# Designing a minibinder for a cytochrome b5 domain protein

The target is a cytochrome b5 domain-containing protein from Vaginisenegalia massiliensis, possibly a single domain of it. Its binding site combines loops bearing histidines and nonpolar side chains with a helix carrying both acidic and basic residues.

Target sequence: MLIEEVQLTPKELAEKDGREGRPAYVAIDGVVYDVSLVFKLGMHHGVKAGQDVTDKFVKSNHGREILQKMKVVASLKSEK

Starting minibinder, 89 residues: NDNTVYETAEEAYHAVEDVIDFAFVRIQDVKEARPGSREARRARRQGLAALAVGIRQARRSLREFGADYGEELQALLDTMIKFDRALRQ

Computed backbone of the complex, before any changes:
Amino acid sequence: MLIEEVQLTPKELAEKDGREGRPAYVAIDGVVYDVSLVFKLGMHHGVKAGQDVTDKFVKSNHGREILQKMKVVASLKSEK
Amino acid sequence: NDNTVYETAEEAYHAVEDVIDFAFVRIQDVKEARPGSREARRARRQGLAALAVGIRQARRSLREFGADYGEELQALLDTMIKFDRALRQ
């Protein structure tokens, strides 16, 4: 699937918060990943799903390794 | 260390999250490796070993800290059990 054909706004990303049966997504460097398998109850190591987590997630050693295994589902669209 | 005793619920929770992260990567390594390869067998063994430790730790932590973090710890325990089953298939 071409990621450029699917874009999420920050508001749409925030809906994917990993709570109440919703999938958990995060954005890293403009790319949106499905992290549902790791972000339980919408949180992982104090980081909440539904946000751009570039600085928080990639800095960890495990974050880089995990990121390489995550499924890309969209690109992040800037609002206005 | 397998026998680590955590002083706080937060420490216990984060340790289990580390196990989940490690096992998740090992599951993907198995999926990406040639079936039956040395790489697949190694990744499976490593993931199962970590999960055995993490499951024991999560069950102990639920007994010790369940009033404060019971829902969160249970969600992580359930995840590790699912990962364990995935690696055994």
């Amino acid at each position: 699937m071409l990621i450029e054909e699917v874009q999420l706004t920050p508001k749409e990303l925030a809906e994917k918060d990993g709570r109440e049966g919703r999938p958990a997504y995060v954005a890293i460097d403009g790319v949106v990943y499905d992290v549902s398998l790791v972000f339980k109850l919408g949180m992982h190591h104090g980081v909440k799903a539904g946000q751009d987590v570039t600085d928080k997630f990639v800095k960890s050693n495990h974050g880089r390794e995990i990121l390489q295994k995550m499924k890309v589902v969209a690109s992040l669209k800037s609002e206005k | 260390n397998d026998n680590t005793v955590y002083e706080t619920a937060e420490e216990a929770y984060h340790a289990v999250e580390d196990v989940i992260d490690f096992a998740f990567v090992r599951i993907q390594d198995v999926k990406e490796a040639r079936p039956g390869s040395r790489e697949a067998r190694r990744a499976r063994r490593q993931g199962l070993a970590a999960l055995a430790v993490g499951i024991r730790q999560a069950r102990r932590s639920l007994r010790e800290f369940g009033a404060d973090y019971g829902e969160e710890l249970q969600a992580l325990l359930d995840t590790m059990i699912k990962f364990d089953r995935a690696l055994r298939q």

All structures and effects described here are computed predictions, plausible but untested by experiment.

In the starting design, binder helix 1 lays His14, Glu17, Asp18 and Asp21 along the target's His44 and His45 loop. Binder Phe24 nestles among target Leu37, Val38, Ile66, Lys69 and Met70. Binder Arg26 forms a salt bridge with target Glu65, as Asp29 and Glu32 do with target Lys69. Binder helix 2 rests against target Lys40 and Leu41.

Each round is compared with the template, the best design so far. Replacements carry forward only where stated.

## The histidine loop and helix 2

Round 1 makes the replacement Asp21Lys in helix 1, and computed binding goes down. The aspartate hydrogen bonds to target His44 and His45 and lies against target Ile66, whereas the variant cannot be placed reliably. Lysine is longer, positive and unable to accept hydrogen bonds when charged, so it probably suits these histidines poorly.

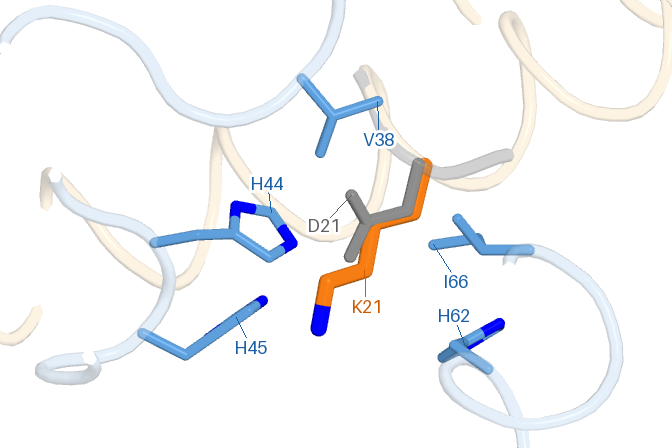
Asp21Lys overlaid on the template's pose, with the old side chain gray, the new one orange, and target residues including His44, His45 and Ile66 blue. These views use one predicted model apiece and draw its polar contacts as dashes; the discussion ignores those that don't recur across predictions.

Round 2 combines Glu17Thr in helix 1 with Leu76Trp in helix 2 and is expected to reduce affinity. In the template, Glu17 lies along target His44 and His45 and hydrogen bonds to the backbone and side chain of His45, while Leu76 meets target Lys40. The variant's position is uncertain. Threonine may fall short of the loop, or tryptophan may crowd the lysine.

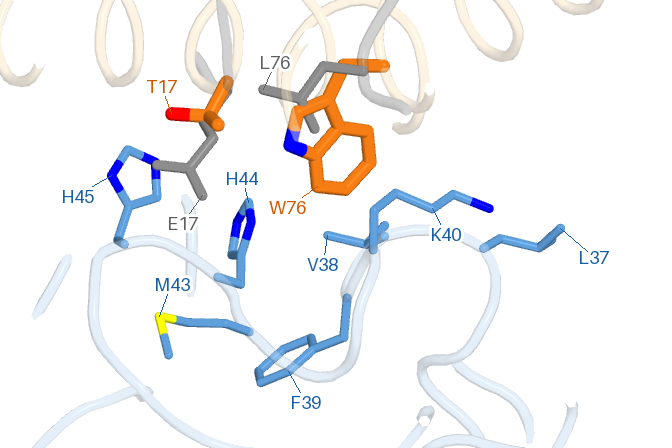
Glu17Thr and Leu76Trp on the template's pose, near target Lys40, His44 and His45.

In round 3, Asp84Glu in helix 2 leaves computed binding about the same. Neither side chain has a lasting contact with the target, and the replacement keeps the charge while adding only a methylene group.

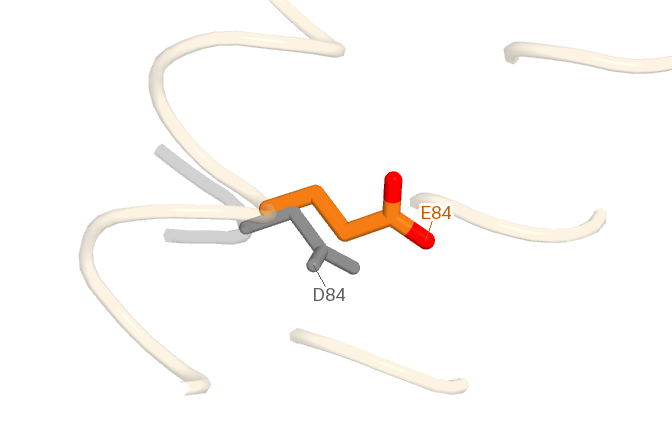
Asp84Glu, with no target residue close enough to draw.

Round 4 tries Asp68Glu, also in helix 2, and the predicted effect is neutral. The longer acid, like the shorter one, finds no regular partner on the target.

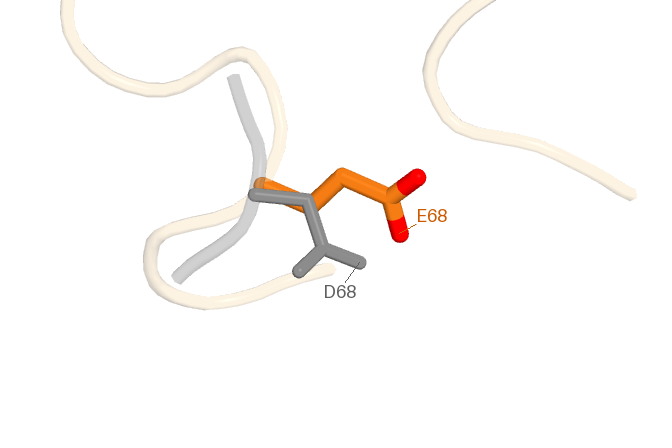
Asp68Glu, with no target residue in range.

With Glu17Ile and Phe83Met, the round 5 variant is predicted to bind more weakly. It has no dependable modelled placement. Isoleucine cannot supply the hydrogen bonds that Glu17 makes to target His45, which is a plausible cause. Phe83, in helix 2, only grazes target Leu37, but its replacement may also contribute.

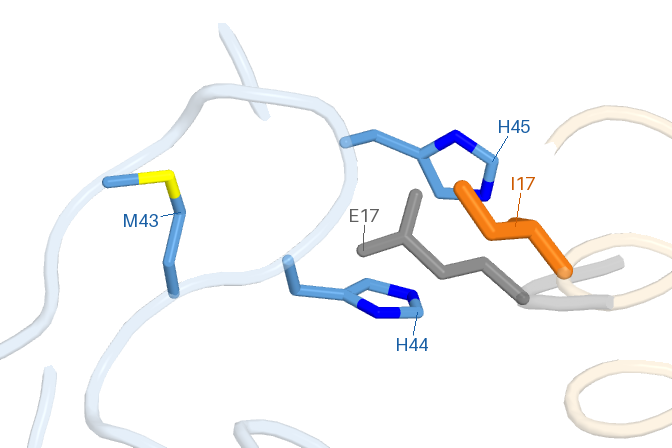
Glu17Ile on the template's pose, beside target Met43, His44 and His45.

Round 6 introduces Glu71Phe in helix 2, with essentially no change in predicted affinity. Both side chains rest on target Leu41. An aromatic ring is a reasonable neighbor for leucine, but the glutamate's carbon chain may already supply what this spot can use.

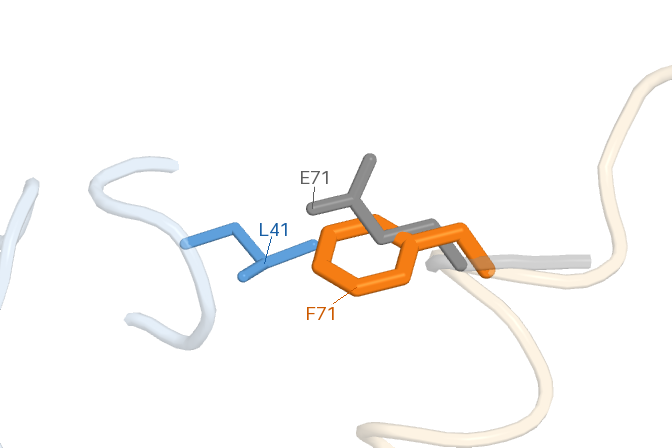
Glu71Phe next to target Leu41.

Round 7 makes the replacement Glu64Arg in helix 2, which is expected to enhance affinity and enters the template. Neither residue engages the target consistently. Elsewhere, binder His14 eases away from target His45, and binder Val25 from target Ile66. These contacts do not explain the gain, though the charge reversal could act through longer-range electrostatics or the binder's own fold.

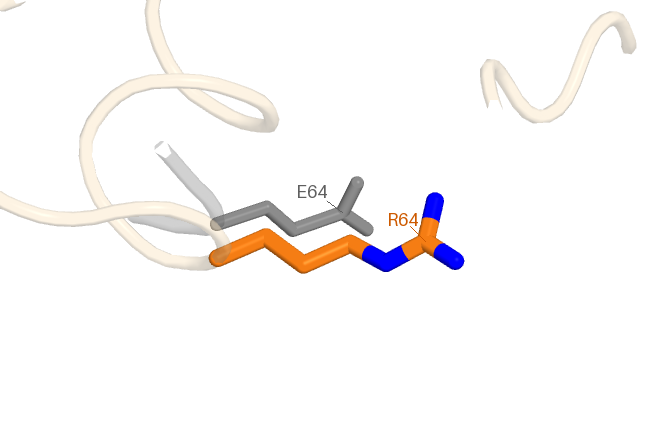
Glu64Arg, with no target residue near enough to show.

## The nonpolar patch, the target helix and their surroundings

Round 8 pairs His14Asn in helix 1 with Leu48Arg in helix 2, and the predicted effect is negative. Position 14 skims target His45 before and after, while position 48 stays out of regular contact. The interface offers little explanation, although exchanging a leucine for a charged residue might unsettle the binder itself.

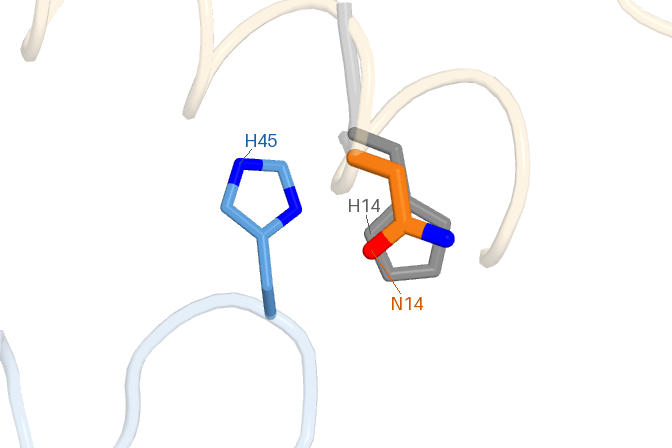
His14Asn beside target His45.

In round 9, Phe24Trp and Arg26Gln in helix 1 send computed binding sharply down. Phe24 normally fills the patch around target Leu37, Val38 and Met70, and Arg26 pairs with target Glu65. No reliable arrangement emerges for the variant. The larger indole may not fit, and neutral glutamine cannot form the salt bridge, but the two effects cannot be separated.

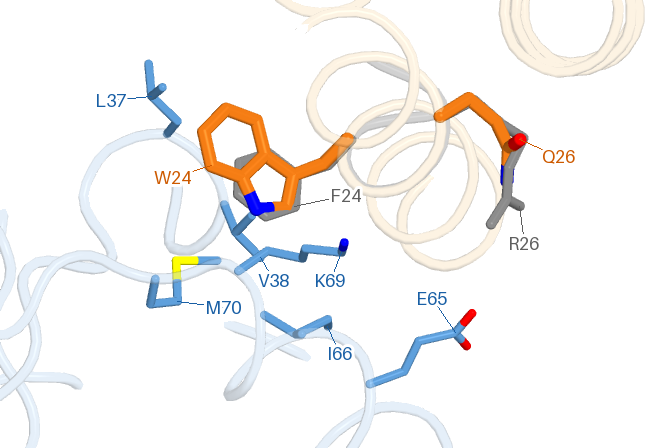
Phe24Trp and Arg26Gln with target Leu37, Val38, Glu65, Ile66, Lys69 and Met70.

Round 10 tests Ala49Arg in helix 2, and predicted affinity holds level. Neither residue keeps a target contact, so the added bulk and charge appear to be tolerated without helping.

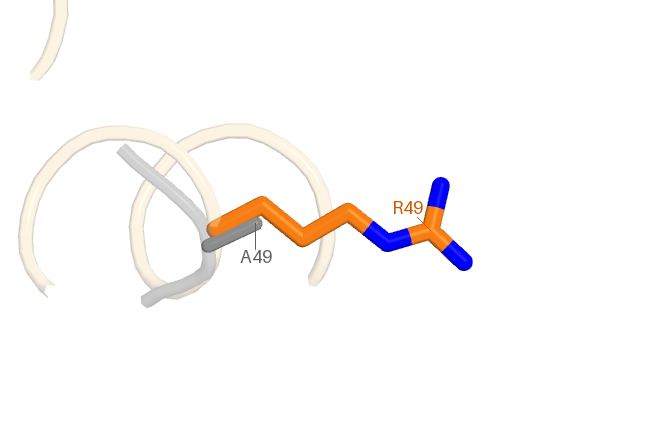
Ala49Arg, with no target residue within drawing distance.

Asp18Lys, the helix 1 replacement in round 11, is expected to reduce affinity. In this template, the aspartate only brushes target His45 and His62, yet the lysine variant has no well-defined bound position. A long, positive side chain may be unwelcome near these histidines even where direct contact is light.

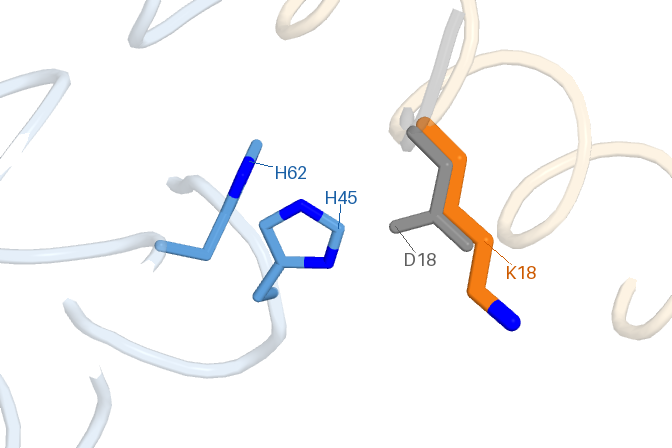
Asp18Lys near target His45 and His62.

Round 12 brings together Tyr13Lys in helix 1 and Phe83Leu in helix 2, and the design is predicted to bind far more weakly. Tyr13 has only marginal contact with target Met43, as does Phe83 with target Leu37, and the variant's placement is doubtful. Such light contacts hardly explain so large a drop. Positive charge near the histidine loop and lost aromatic packing are both candidates.

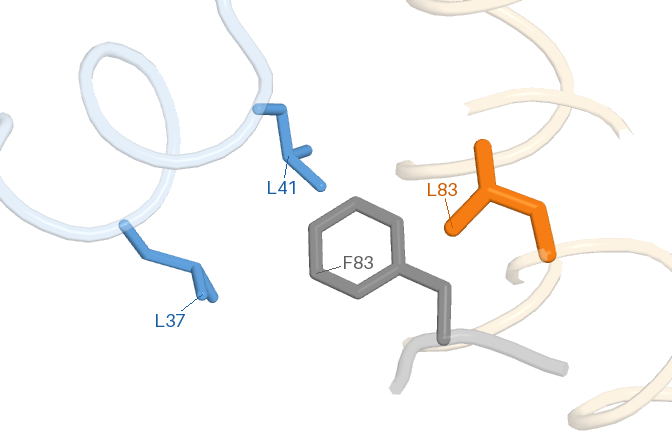
Phe83Leu with target Leu37 and Leu41.

Round 13 combines Gln28Met in helix 1 with Asp84Glu, and computed binding is largely unchanged. Methionine lies against target Lys69 as glutamine does, suggesting that this contact does not require an amide. Position 84 again has no stable partner on the target.

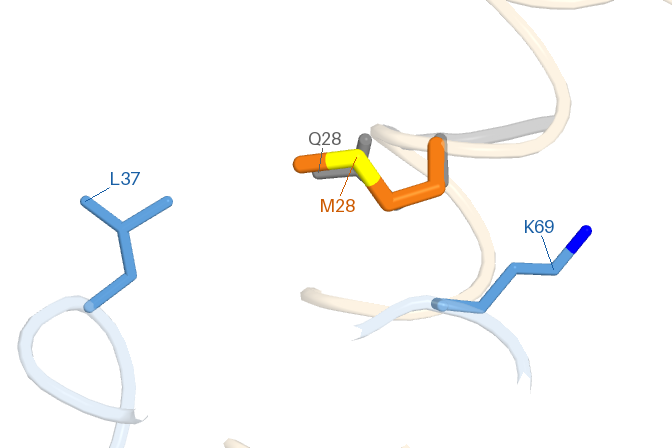
Gln28Met near target Leu37 and Lys69.

For Asp21Ser and Arg26Glu in round 14, the predicted effect is strongly negative. The template's Asp21 hydrogen bonds to target His44 and His45 and also sits against target His62 and Ile66. The variant cannot be positioned with confidence. Serine lacks the aspartate's charge and reach, while Glu26 would face target Glu65 with a like charge in place of a salt bridge. Either could be costly.

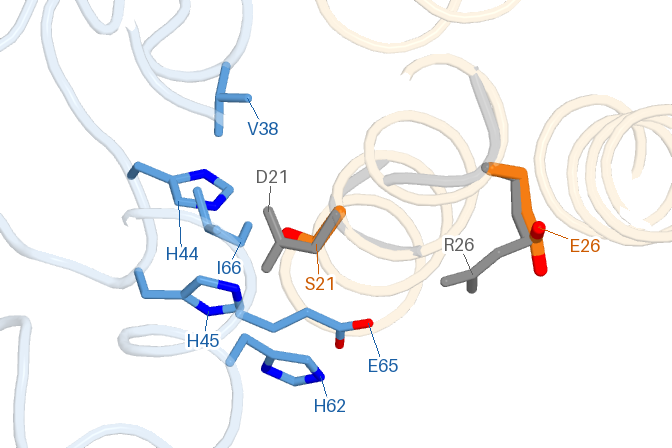
Asp21Ser and Arg26Glu on the template's pose, with target residues including His44, His45, His62 and Glu65.

## Helix 1 along the histidine loop

Round 15 introduces Tyr13Ile and Val16Phe, and computed binding goes up, so both join the template. Position 13 gives up its faint contact with target Met43, and position 16 has no persistent target contact either way. However, binder His14 settles back against target His45, and binder Ile20 now meets target Val38. The pair may help indirectly by adjusting how helix 1 sits, and neither can be credited alone.

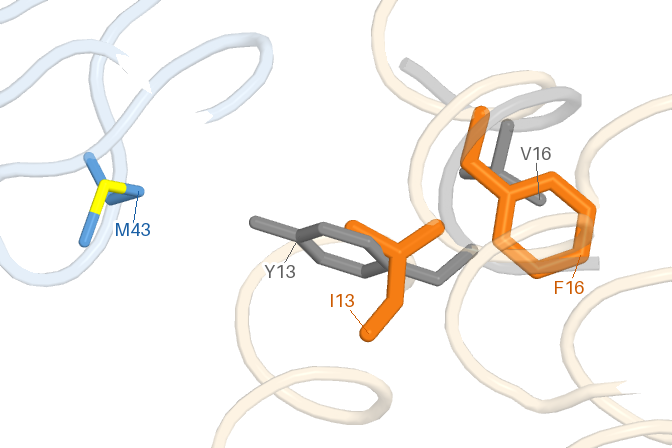
Tyr13Ile and Val16Phe near target Met43.

The round 16 variant, with Glu17Asp and Asp18Leu, is predicted to bind more weakly. Asp17 still touches target His45 but lacks the glutamate's hydrogen bonds and its contact with target His44. Leu18 trades a hydrogen bond to His45 for a glancing contact with target His62. Binder Asp21 also loses its packing against His44 and a hydrogen bond to His62. Keeping an acid at position 17 is evidently not enough here, and reach may matter too.

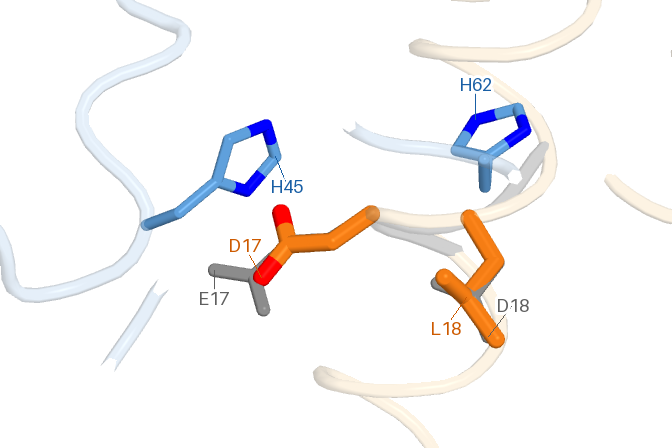
Glu17Asp and Asp18Leu near target His45 and His62, with the template laid onto the new pose.

Round 17 tries Glu17Ser with Asp21Trp, which is expected to reduce affinity greatly. Both original acids hydrogen bond to the target's histidine loop, and without them the modelled complex is unreliable. Serine is probably too short to stand in for glutamate, and tryptophan puts a bulky ring where a small carboxylate fits.

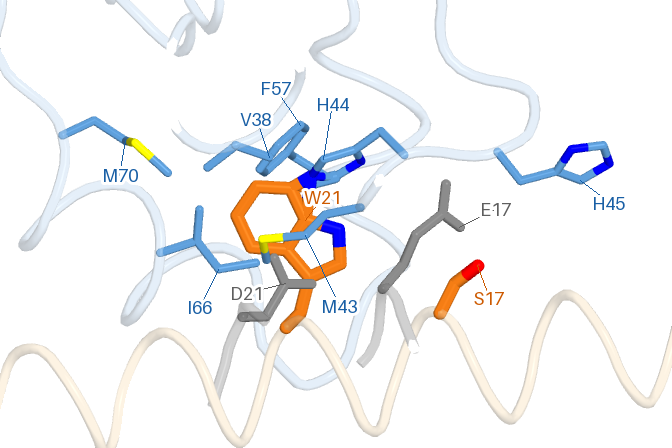
Glu17Ser and Asp21Trp with target residues including Val38, His44, His45 and Ile66.

Round 18 makes the replacements His14Asp and Ile27Val. The predicted effect is strongly positive, and both pass into the template. Asp14 touches target His45 more lightly than the histidine does, position 27 remains without a regular target contact, and binder Asp21 disengages from target His62. The contacts do not account for the improvement. Extra negative charge near the histidines, which Asn14 in round 8 does not provide, may help, or the smaller valine may improve the binder's own packing.

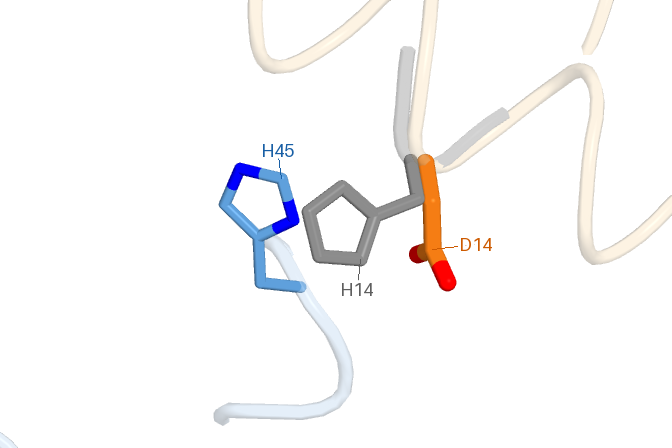
His14Asp beside target His45.

In round 19, with Glu17Lys and Asp29Asn, computed binding goes down steeply. Lys17 keeps none of the glutamate's hold on target His44 and His45, and Asn29 makes a hydrogen bond to target Lys69 in place of a salt bridge. The binder shifts: its Ile20 moves from target Val38 to Met43, and its Asp21 and Phe22 come against target His62. Hydrogen bonds from binder Asp18 to target His45 and from binder Asp21 to target His44 disappear. Weakening both polar regions together probably lets the helix slip.

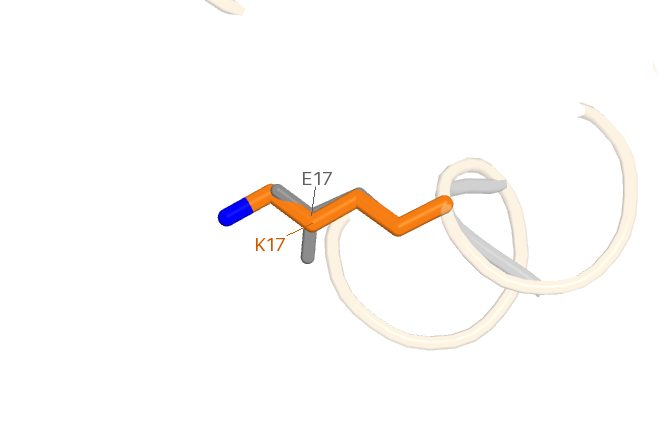
Glu17Lys, with the template laid onto the new pose and no target residue close enough to draw.

## The whole interface

The best design is the round 18 template, carrying Tyr13Ile, His14Asp, Val16Phe, Ile27Val and Glu64Arg. It is predicted to bind far more tightly than the starting design, and its interface is modelled with confidence.

Final sequence: NDNTVYETAEEAIDAFEDVIDFAFVRVQDVKEARPGSREARRARRQGLAALAVGIRQARRSLRRFGADYGEELQALLDTMIKFDRALRQ

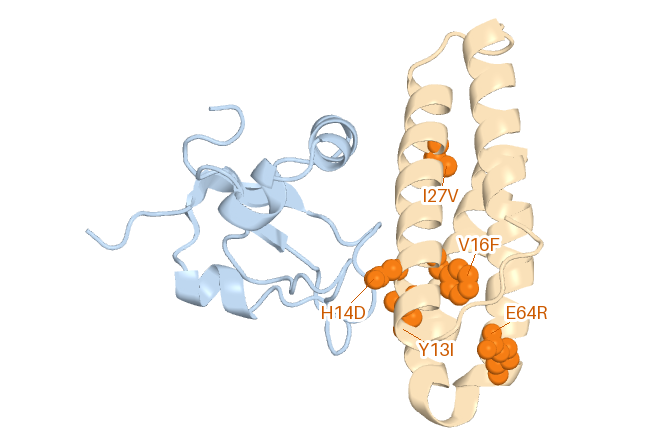
The final complex, with the target pale blue, the binder pale orange and side chains that differ from the start as orange spheres.

The predictions favor an acidic face on helix 1 toward target His44 and His45, with binder Glu17 reaching the loop backbone and Asp18 and Asp21 hydrogen bonding to the histidine side chains. Beside it they favor nonpolar packing, with binder Ile20 on target Val38 and binder Phe24 among target Leu37, Val38, Lys69 and Met70. The target helix is best met by complementary charges: binder Arg26 for target Glu65, and binder Asp29 and Glu32 for target Lys69. Helix 2 adds packing through positions 71, 72 and 75 on target Leu41, positions 76 and 79 on target Lys40, and Phe83 on target Leu37. Methionine at binder position 28 and phenylalanine at 71 are tolerated.

The predictions disfavor lysine facing the histidine loop, and every variant replacing binder Glu17, Asp18 or Asp21 fares worse. Replacing binder Arg26 or Phe83, or putting tryptophan at 24 or 76, also looks risky, although that evidence, like the evidence for Glu17, comes only from paired replacements. The computed gains all come from keeping the central contact residues and changing positions at the rim of the interface or away from it.